Design review of an antibody Fv against penicillin-binding protein 1C

The target was penicillin-binding protein 1C from Enterobacteriaceae, in a sequence that may represent a single domain. The site lay mostly on beta strands, with a few loop residues.

Target sequence: MPAASDHCPPLQGNDAAPLMLSGVRDGAVIRQLPGQENVTLPVSTTGGKGRRWWFLNGEPVNGENNRLSLLLNIAGRYQLVVMDESGLVAAVNFELIR

Starting Fv: VH: QVQLQESGPGLVKPSQTLSLTCSFSGFSLNTGDIIVGWIRQPSGKGLEWLAYIASNVPDGYNPSLKSRLTISKDTSKNQVSLKITSVTAADTAVYFCARADVLDIGYWGQGTLVTVSS VL: DIQMTQSTSSLSASVGDRVTITCRASQRINNLLAWYQQKPGKAVKLLIYYANTLQSGVPSRFSGSGSGTDYTLTISSLQQEDFATYFCQQSQLLPWTFGQGTKLEIK

In silico complex, binder last:
């Protein structure tokens, strides 16, 4: 345990199953239909360990454990990133078009 | 405009504690997936992560050096500090402060040379 | 730890040349790879992240490619200001690790 920070659980990725994203493919193009105010995109992770931290275009977003429901209404490019407690990272880039 | 500037002692004697300070501007550590941390480059060797501190992910240390490292922040001053205890000649390096996210290291300071010498 | 290997430590080239620099990871890193440019006396500069995404403000002559364990940085028509050291970094697993660098020198 390092002294000053108190939160230093060691980052351990040796035996963890690879962290993977499901629900959106890297490079996907998603069309927002006319009249559709929002696109809802359910995503989840497999593998990895413990808590997840989720980011959309660099901004924290709230997920519940291994799942996240994205609500998108602005056309453009998106990068979804997730990190687990062991320091494994998974990421996908996708686009929303009208 | 994001800027980071390292401040360090230049010369440190063996067995002493090396203290480094990173002063930054153009962003706040409290937003996004922003991480501020320390990377060093010993002469003739590659780059090595040392430690980082963040608001929205846990702090991290290089496991091989963890027992000698302490990272801390002073959010009101936009500063991040690193201490390395019990230094030896192997700790002679250019030390970089950097702003990163979980994917890449987007902004680097210019680096400060620290020499460990009797 | 994931080891990053750049098998070429230095490379000589002329202005106008097409140059490729390679980087290999000791295990799959799922495109979680970045490329940096380092010049003496200047801040290190991010060029490419996520294997092939160009950082804002970086000239389009820089591009990245690869997957799995093998990645490349390409400079399509070398300019005078491109003579520098280039290194890769993986972000798949902490500790994030770097290649040892490839120095690009004037022929």
């Amino acid at each position: 345990m390092p002294a000053a920070s108190d939160h230093c659980p060691p980052l351990q990725g040796n035996d963890a199953a690879p962290l993977m994203l499901s629900g959106v493919r890297d490079g996907a193009v998603i069309r927002q239909l006319p009249g559709q105010e929002n696109v809802t995109l359910p995503v989840s992770t497999t593998g990895g360990k413990g808590r997840r931290w989720w980011f959309l275009n660099g901004e924290p977003v709230n997920g519940e454990n291994n799942r996240l429901s994205l609500l998108l209404n602005i056309a453009g490019r998106y990068q979804l990133v997730v990190m687990d407690e062991s320091g494994l990272v998974a990421a996908v880039n996708f686009e929303l078009i009208r | 405009q994001v800027q980071l500037q390292e401040s360090g002692p230049g010369l440190v004697k063996p067995s002493q504690t090396l203290s480094l300070t990173c002063s930054f501007s153009g962003f706040s550590l409290n937003t996004g997936d922003i991480i501020v941390g320390w990377i060093r480059q010993p002469s003739g060797k590659g780059l090595e992560w040392l430690a980082y501190i963040a608001s929205n992910v846990p702090d991290g240390y290089n496991p091989s050096l963890k027992s000698r490292l302490t990272i801390s922040k002073d959010t009101s001053k936009n500063q991040v500090s690193l201490k390395i205890t019990s230094v030896t000649a192997a700790d002679t390096a250019v030390y970089f402060c950097a702003r990163a996210d979980v994917l890449d290291i987007g902004y680097w300071g210019q680096g400060t040379l620290v020499t460990v010498s009797s | 730890d994931i080891q990053m290997t750049q098998s070429t430590s230095s490379l000589s080239a002329s202005v106008g040349d097409r140059v490729t620099i390679t980087c290999r990871a000791s295990q799959r890193i799922n495109n979680l790879l970045a490329w940096y440019q380092q010049k003496p006396g200047k801040a290190v500069k991010l060029l490419i992240y996520y294997a092939n995404t160009l950082q804002s403000g970086v000239p389009s002559r820089f591009s990245g490619s690869g997957s799995g364990t093998d990645y490349t940085l390409t400079i399509s028509s070398l300019q005078q200001e491109d003579f520098a050291t280039y290194f890769c970094q993986q972000s798949q697993l902490l500790p994030w690790t770097f290649g040892q660098g490839t120095k690009l020198e004037i022929k």

All structures, and all judgments of whether binding rose, fell or held, were computed rather than measured. H: and L: mark the binder's heavy and light chains, target residues have no prefix, and numbering is sequential along each chain. Each mutant was built on and compared with the current lead, initially the starting Fv.

The predicted change in binding for H:P58V with L:Y49N was a decrease. H:P58, in CDR-H2, had rested against W53, while the framework residue L:Y49 had no stable target contact. The mutant could not be placed reliably on the target, and neither substitution could be blamed individually.

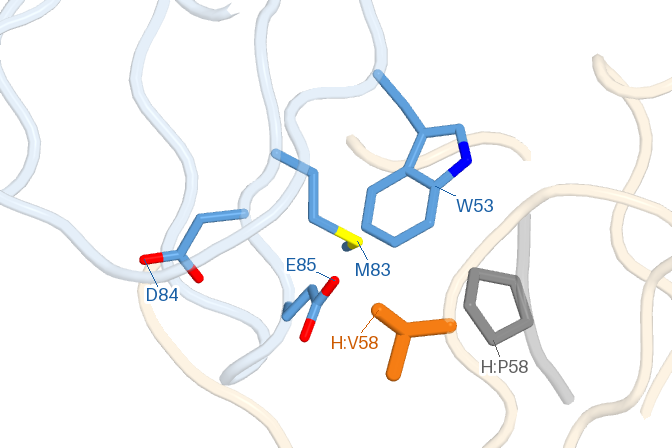
H:P58V near W53, M83, D84 and E85, with the old side chain gray, the new one orange and target residues blue. Throughout, dashed lines are the polar contacts of just the one model drawn; the description keeps to bonds found in a majority of the models.

Checked in silico, L:L93N looked like a downgrade. This CDR-L3 leucine had packed against L88. The mutant's binding geometry was uncertain, but a polar amide was plausibly a poor replacement in a contact between two leucines.

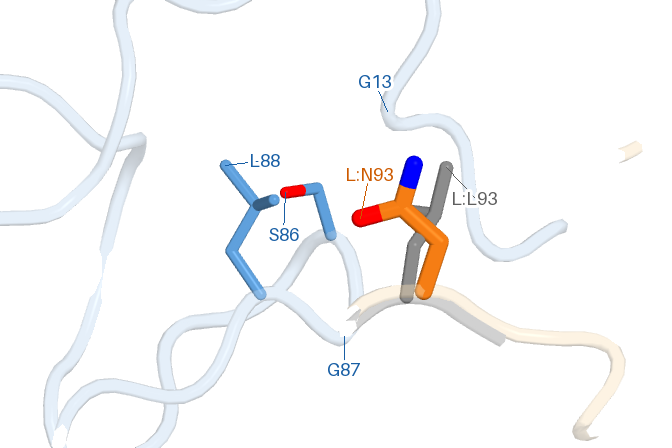
L:L93N overlaid on the current lead's pose, with S86, G87 and L88.

H:M58 was introduced next, and this substitution, H:P58M, lowered predicted affinity. It exchanged the rigid ring beside W53 for a long, flexible side chain. No dependable model of the complex emerged to show why that mattered, and the starting Fv remained the current lead.

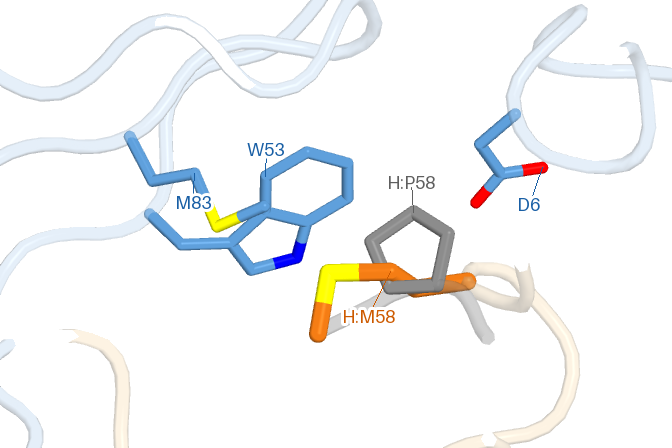
H:P58M with target residues D6, W53 and M83.

For the mutant combining H:V102L and L:N52S, predicted binding strength grew greatly. In CDR-H3, valine had reached only V81, whereas the longer leucine spanned F55, V81 and M83. L:L94 also gained a backbone hydrogen bond with G87. Neither L:N52 nor L:S52, in CDR-L2, held a target contact, so fuller coverage of the hydrophobic patch was the likelier cause, though the substitutions were not separated. Both were carried forward.

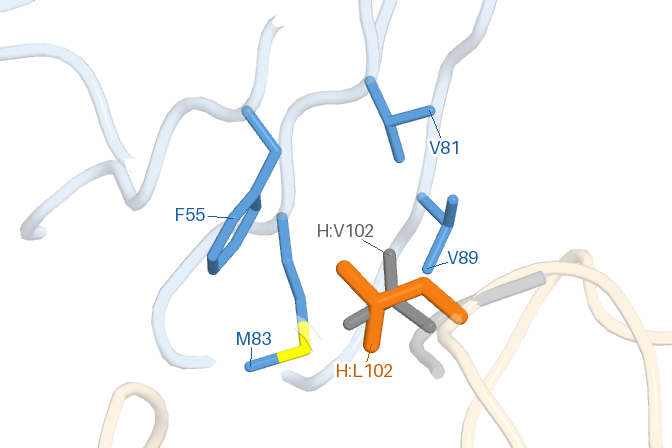
H:V102L with target residues F55, V81, M83 and V89.

The computed effect of H:V57Y with H:L102V was a decrease in binding. In CDR-H2, tyrosine met W53, F55 and M83, just as H:V57 did in the current lead. The restored H:V102 touched V81 and V89 but gave up F55 and M83. This fitted a preference for leucine's reach, although the bulkier tyrosine could also have contributed. Neither was kept.

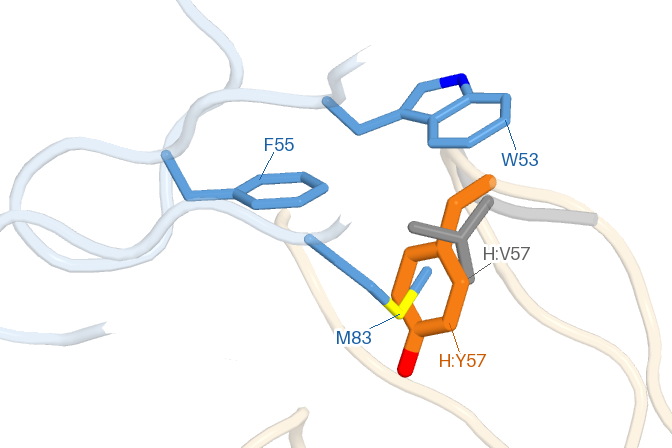
H:V57Y with target residues W53, F55 and M83.

In the modelling, H:D101N looked like a major upgrade, and it became part of the current lead. Neither aspartate nor asparagine at this CDR-H3 position made a persistent target contact, although L:Y50 gained packing against A91. Removing a negative charge may have helped the loop's conformation or the electrostatics, but the contacts did not explain so large a gain.

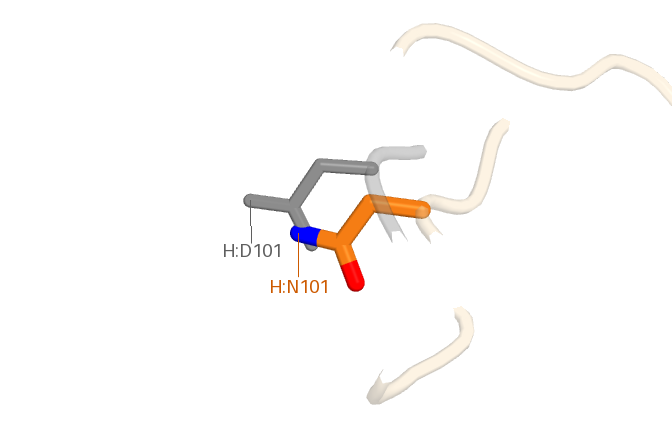
H:D101N, with no target residue close enough to be drawn.

L:W96F left predicted affinity about unchanged. Neither aromatic residue at this CDR-L3 position consistently engaged the target, which probably explained the tolerance. H:L103 lost its contact with Q79 at no evident cost. The substitution was not adopted.

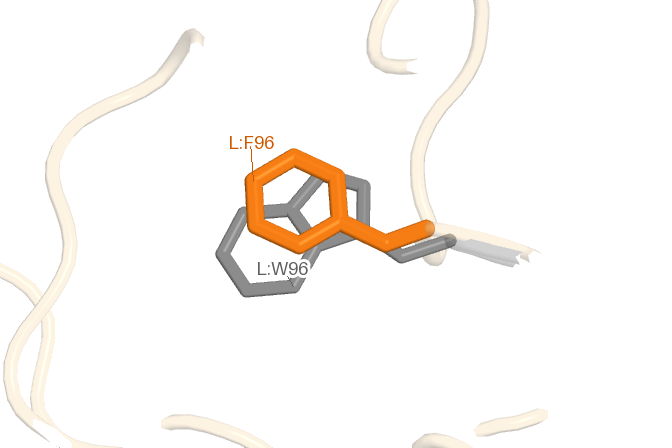
L:W96F, with no target residue near enough to appear.

For the H:P58K mutant, predicted binding strength persisted at about the same level. Lysine preserved the packing against W53 and added a hydrogen bond to the E85 backbone, while L:L94 picked up M83. The cost of ordering a flexible, charged side chain may have offset these additions. The current lead kept its proline.

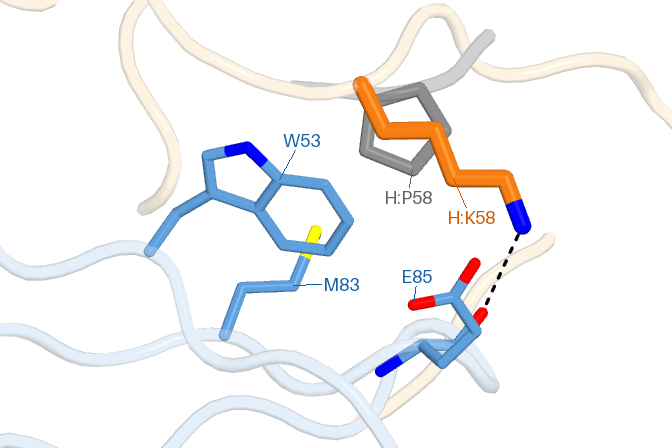
H:P58K with target residues W53, M83 and E85.

The predicted change for H:D33G with H:L102V was a large decrease in binding. H:D33, in CDR-H1, had lain against F55 and G58 and formed a backbone-to-backbone hydrogen bond with G58. Glycine only grazed F55, G58 and P60, perhaps because it lacked a side chain and loosened the loop. H:V102 retained F55 and M83 but lost V81. Elsewhere, H:N56 and H:V57 came off F55 and H:L103 came off Q79, although H:N56 gained a backbone hydrogen bond with W53. The loss could not be apportioned, and both substitutions were dropped.

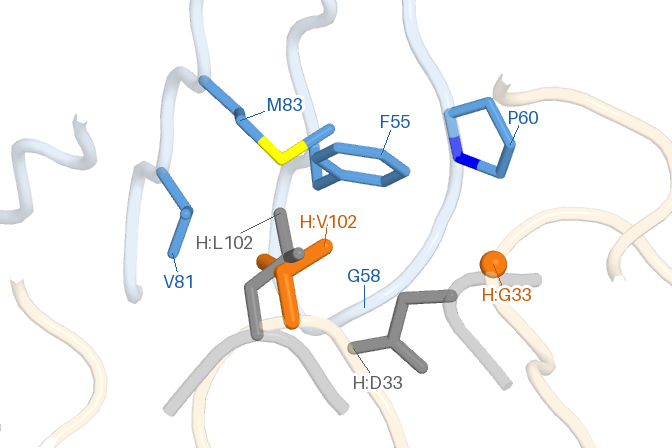
H:L102V and H:D33G with target residues F55, G58, P60, V81 and M83.

Assessed computationally, H:G32W with L:S91Y looked like a severe downgrade. H:G32, in CDR-H1, had skimmed F55, G58, E59 and P60, and L:S91, in CDR-L3, had brushed V89. The mutant had no reliable docked position. One or both sites may have lacked room for an aromatic ring.

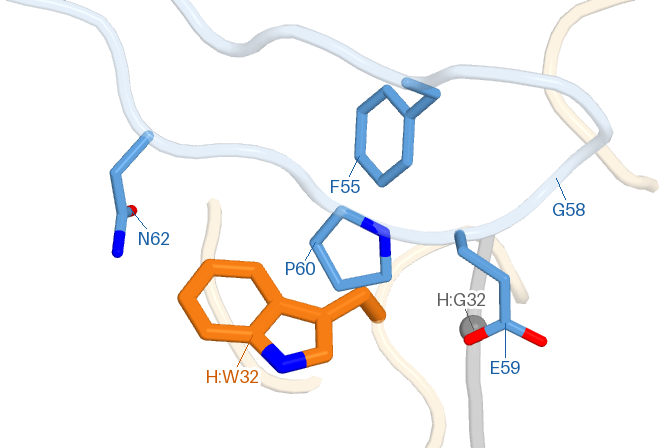
H:G32W overlaid on the current lead's pose, with F55, G58, E59, P60 and N62.

Together, H:L103D and L:Y50H lowered predicted affinity sharply. H:L103, in CDR-H3, had covered Q79 and V81. L:Y50, in CDR-L2, had packed against D26, A91 and N93, with hydrogen bonds to D26 and the A91 backbone. The new complex could not be modelled with confidence. A charge beside nonpolar V81, or a histidine too short to reproduce the tyrosine's bonds, could each have been responsible.

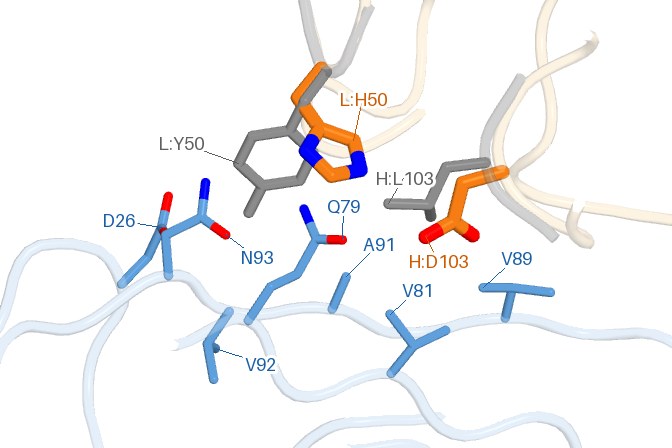
L:Y50H and H:L103D overlaid on the current lead's pose, with D26, Q79, V81, A91 and N93.

For the H:L103F mutant, computed binding strength shrank greatly. Phenylalanine kept Q79 but lost V81. Its neighbour H:L102 also lost V81, and L:Y50 no longer packed against A91 or N93. Hydrophobicity alone thus seemed insufficient, with the larger, flat ring apparently disturbing the fit of both chains.

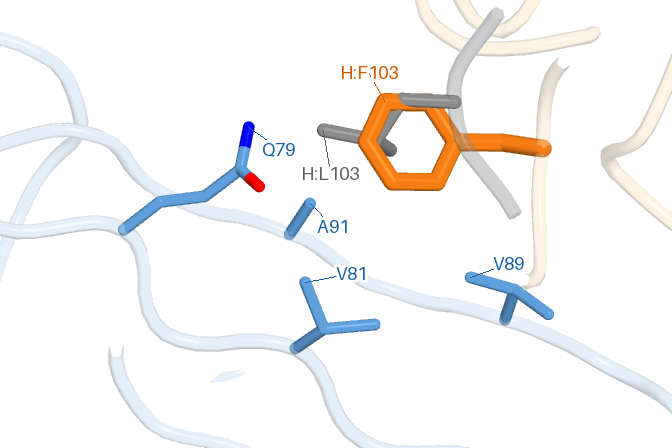
H:L103F with target residues Q79, V81, V89 and A91.

The modelled effect of H:P58L with L:Q92T was a decrease in binding. H:L58 still met W53, and L:L94 gained M83. In CDR-L3, L:T92 kept the backbone-to-backbone hydrogen bond with V89 but lacked glutamine's second bond to that backbone. Threonine was probably too short to supply it, though a cost from H:P58L could not be excluded.

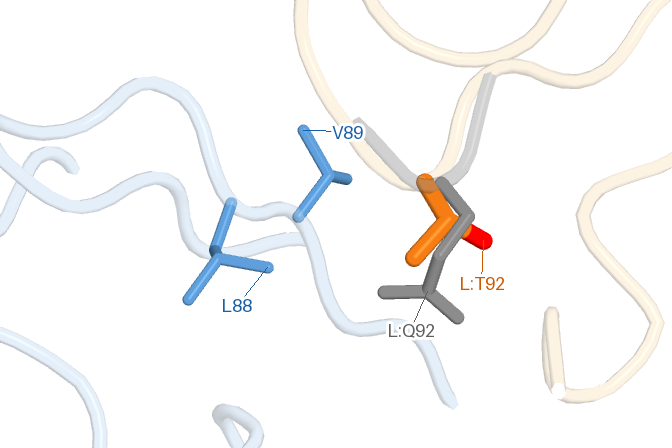
L:Q92T with target residues L88 and V89.

Checked in silico, H:D33F looked like a step down. Phenylalanine stayed against F55 but lost both the packing and the backbone hydrogen bond with G58, while H:N56 gained a backbone hydrogen bond with W53. The bulky ring may have shifted the loop, which would explain how a side-chain change broke a main-chain bond.

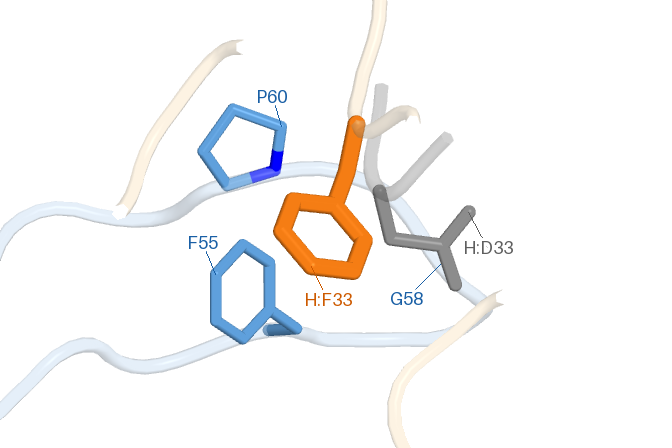
H:D33F with target residues F55, G58 and P60.

For H:L102P with L:L94G, expected binding strength fell steeply. H:L102 had covered F55, V81 and M83, and L:L94, in CDR-L3, had rested on G87. No trustworthy pose was obtained. Both substitutions removed nonpolar bulk, and proline's rigidity or glycine's freedom may also have reshaped the loops.

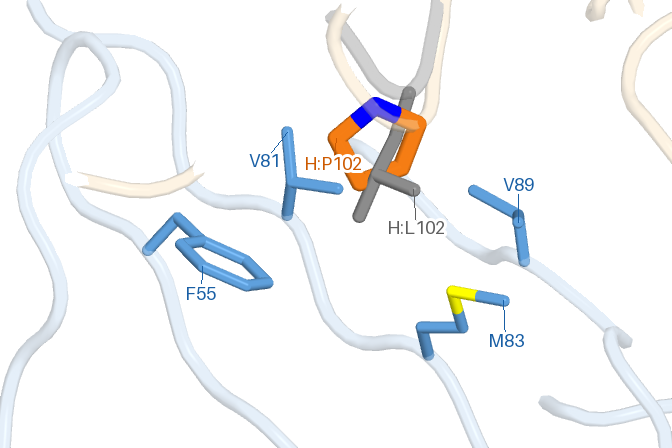
H:L102P with target residues F55, V81, M83 and V89.

The best design overall carried H:D101N, H:V102L and L:N52S. It was predicted to bind far better than the starting Fv, and its interface was modelled with confidence.

Final Fv: VH: QVQLQESGPGLVKPSQTLSLTCSFSGFSLNTGDIIVGWIRQPSGKGLEWLAYIASNVPDGYNPSLKSRLTISKDTSKNQVSLKITSVTAADTAVYFCARANLLDIGYWGQGTLVTVSS VL: DIQMTQSTSSLSASVGDRVTITCRASQRINNLLAWYQQKPGKAVKLLIYYASTLQSGVPSRFSGSGSGTDYTLTISSLQQEDFATYFCQQSQLLPWTFGQGTKLEIK

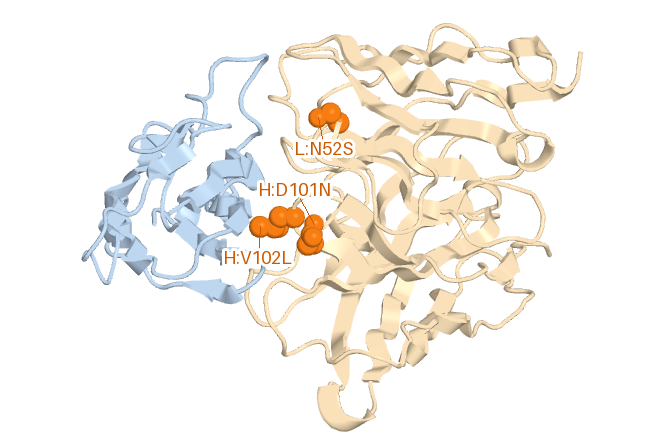
The whole final complex, with the target pale blue, the binder pale orange and side chains that differ from the start as orange spheres.

The predictions favored close hydrophobic coverage of W53, F55, V81 and M83, supplied by leucines at H:102 and H:103 together with H:V57 and H:P58. Next to those leucines, neutral asparagine at H:101 was much preferred to aspartate, despite holding no target contact. Lysine was tolerated at H:58, as was phenylalanine at L:96.

Around that core, the favored design kept H:D33 paired with the G58 backbone, L:Y50 bridging D26 and A91, and L:Q92 bonded twice to V89. Leucines at L:32, L:93 and L:94 covered V89, L88 and G87, respectively. Single substitutions argued against phenylalanine at H:103 or H:33, methionine at H:58 and asparagine at L:93. Paired substitutions warned, less specifically, against shortening H:102 or L:92, introducing glycine at H:33 or L:94, charging H:103, replacing L:Y50, and placing large aromatics at H:32 or L:91.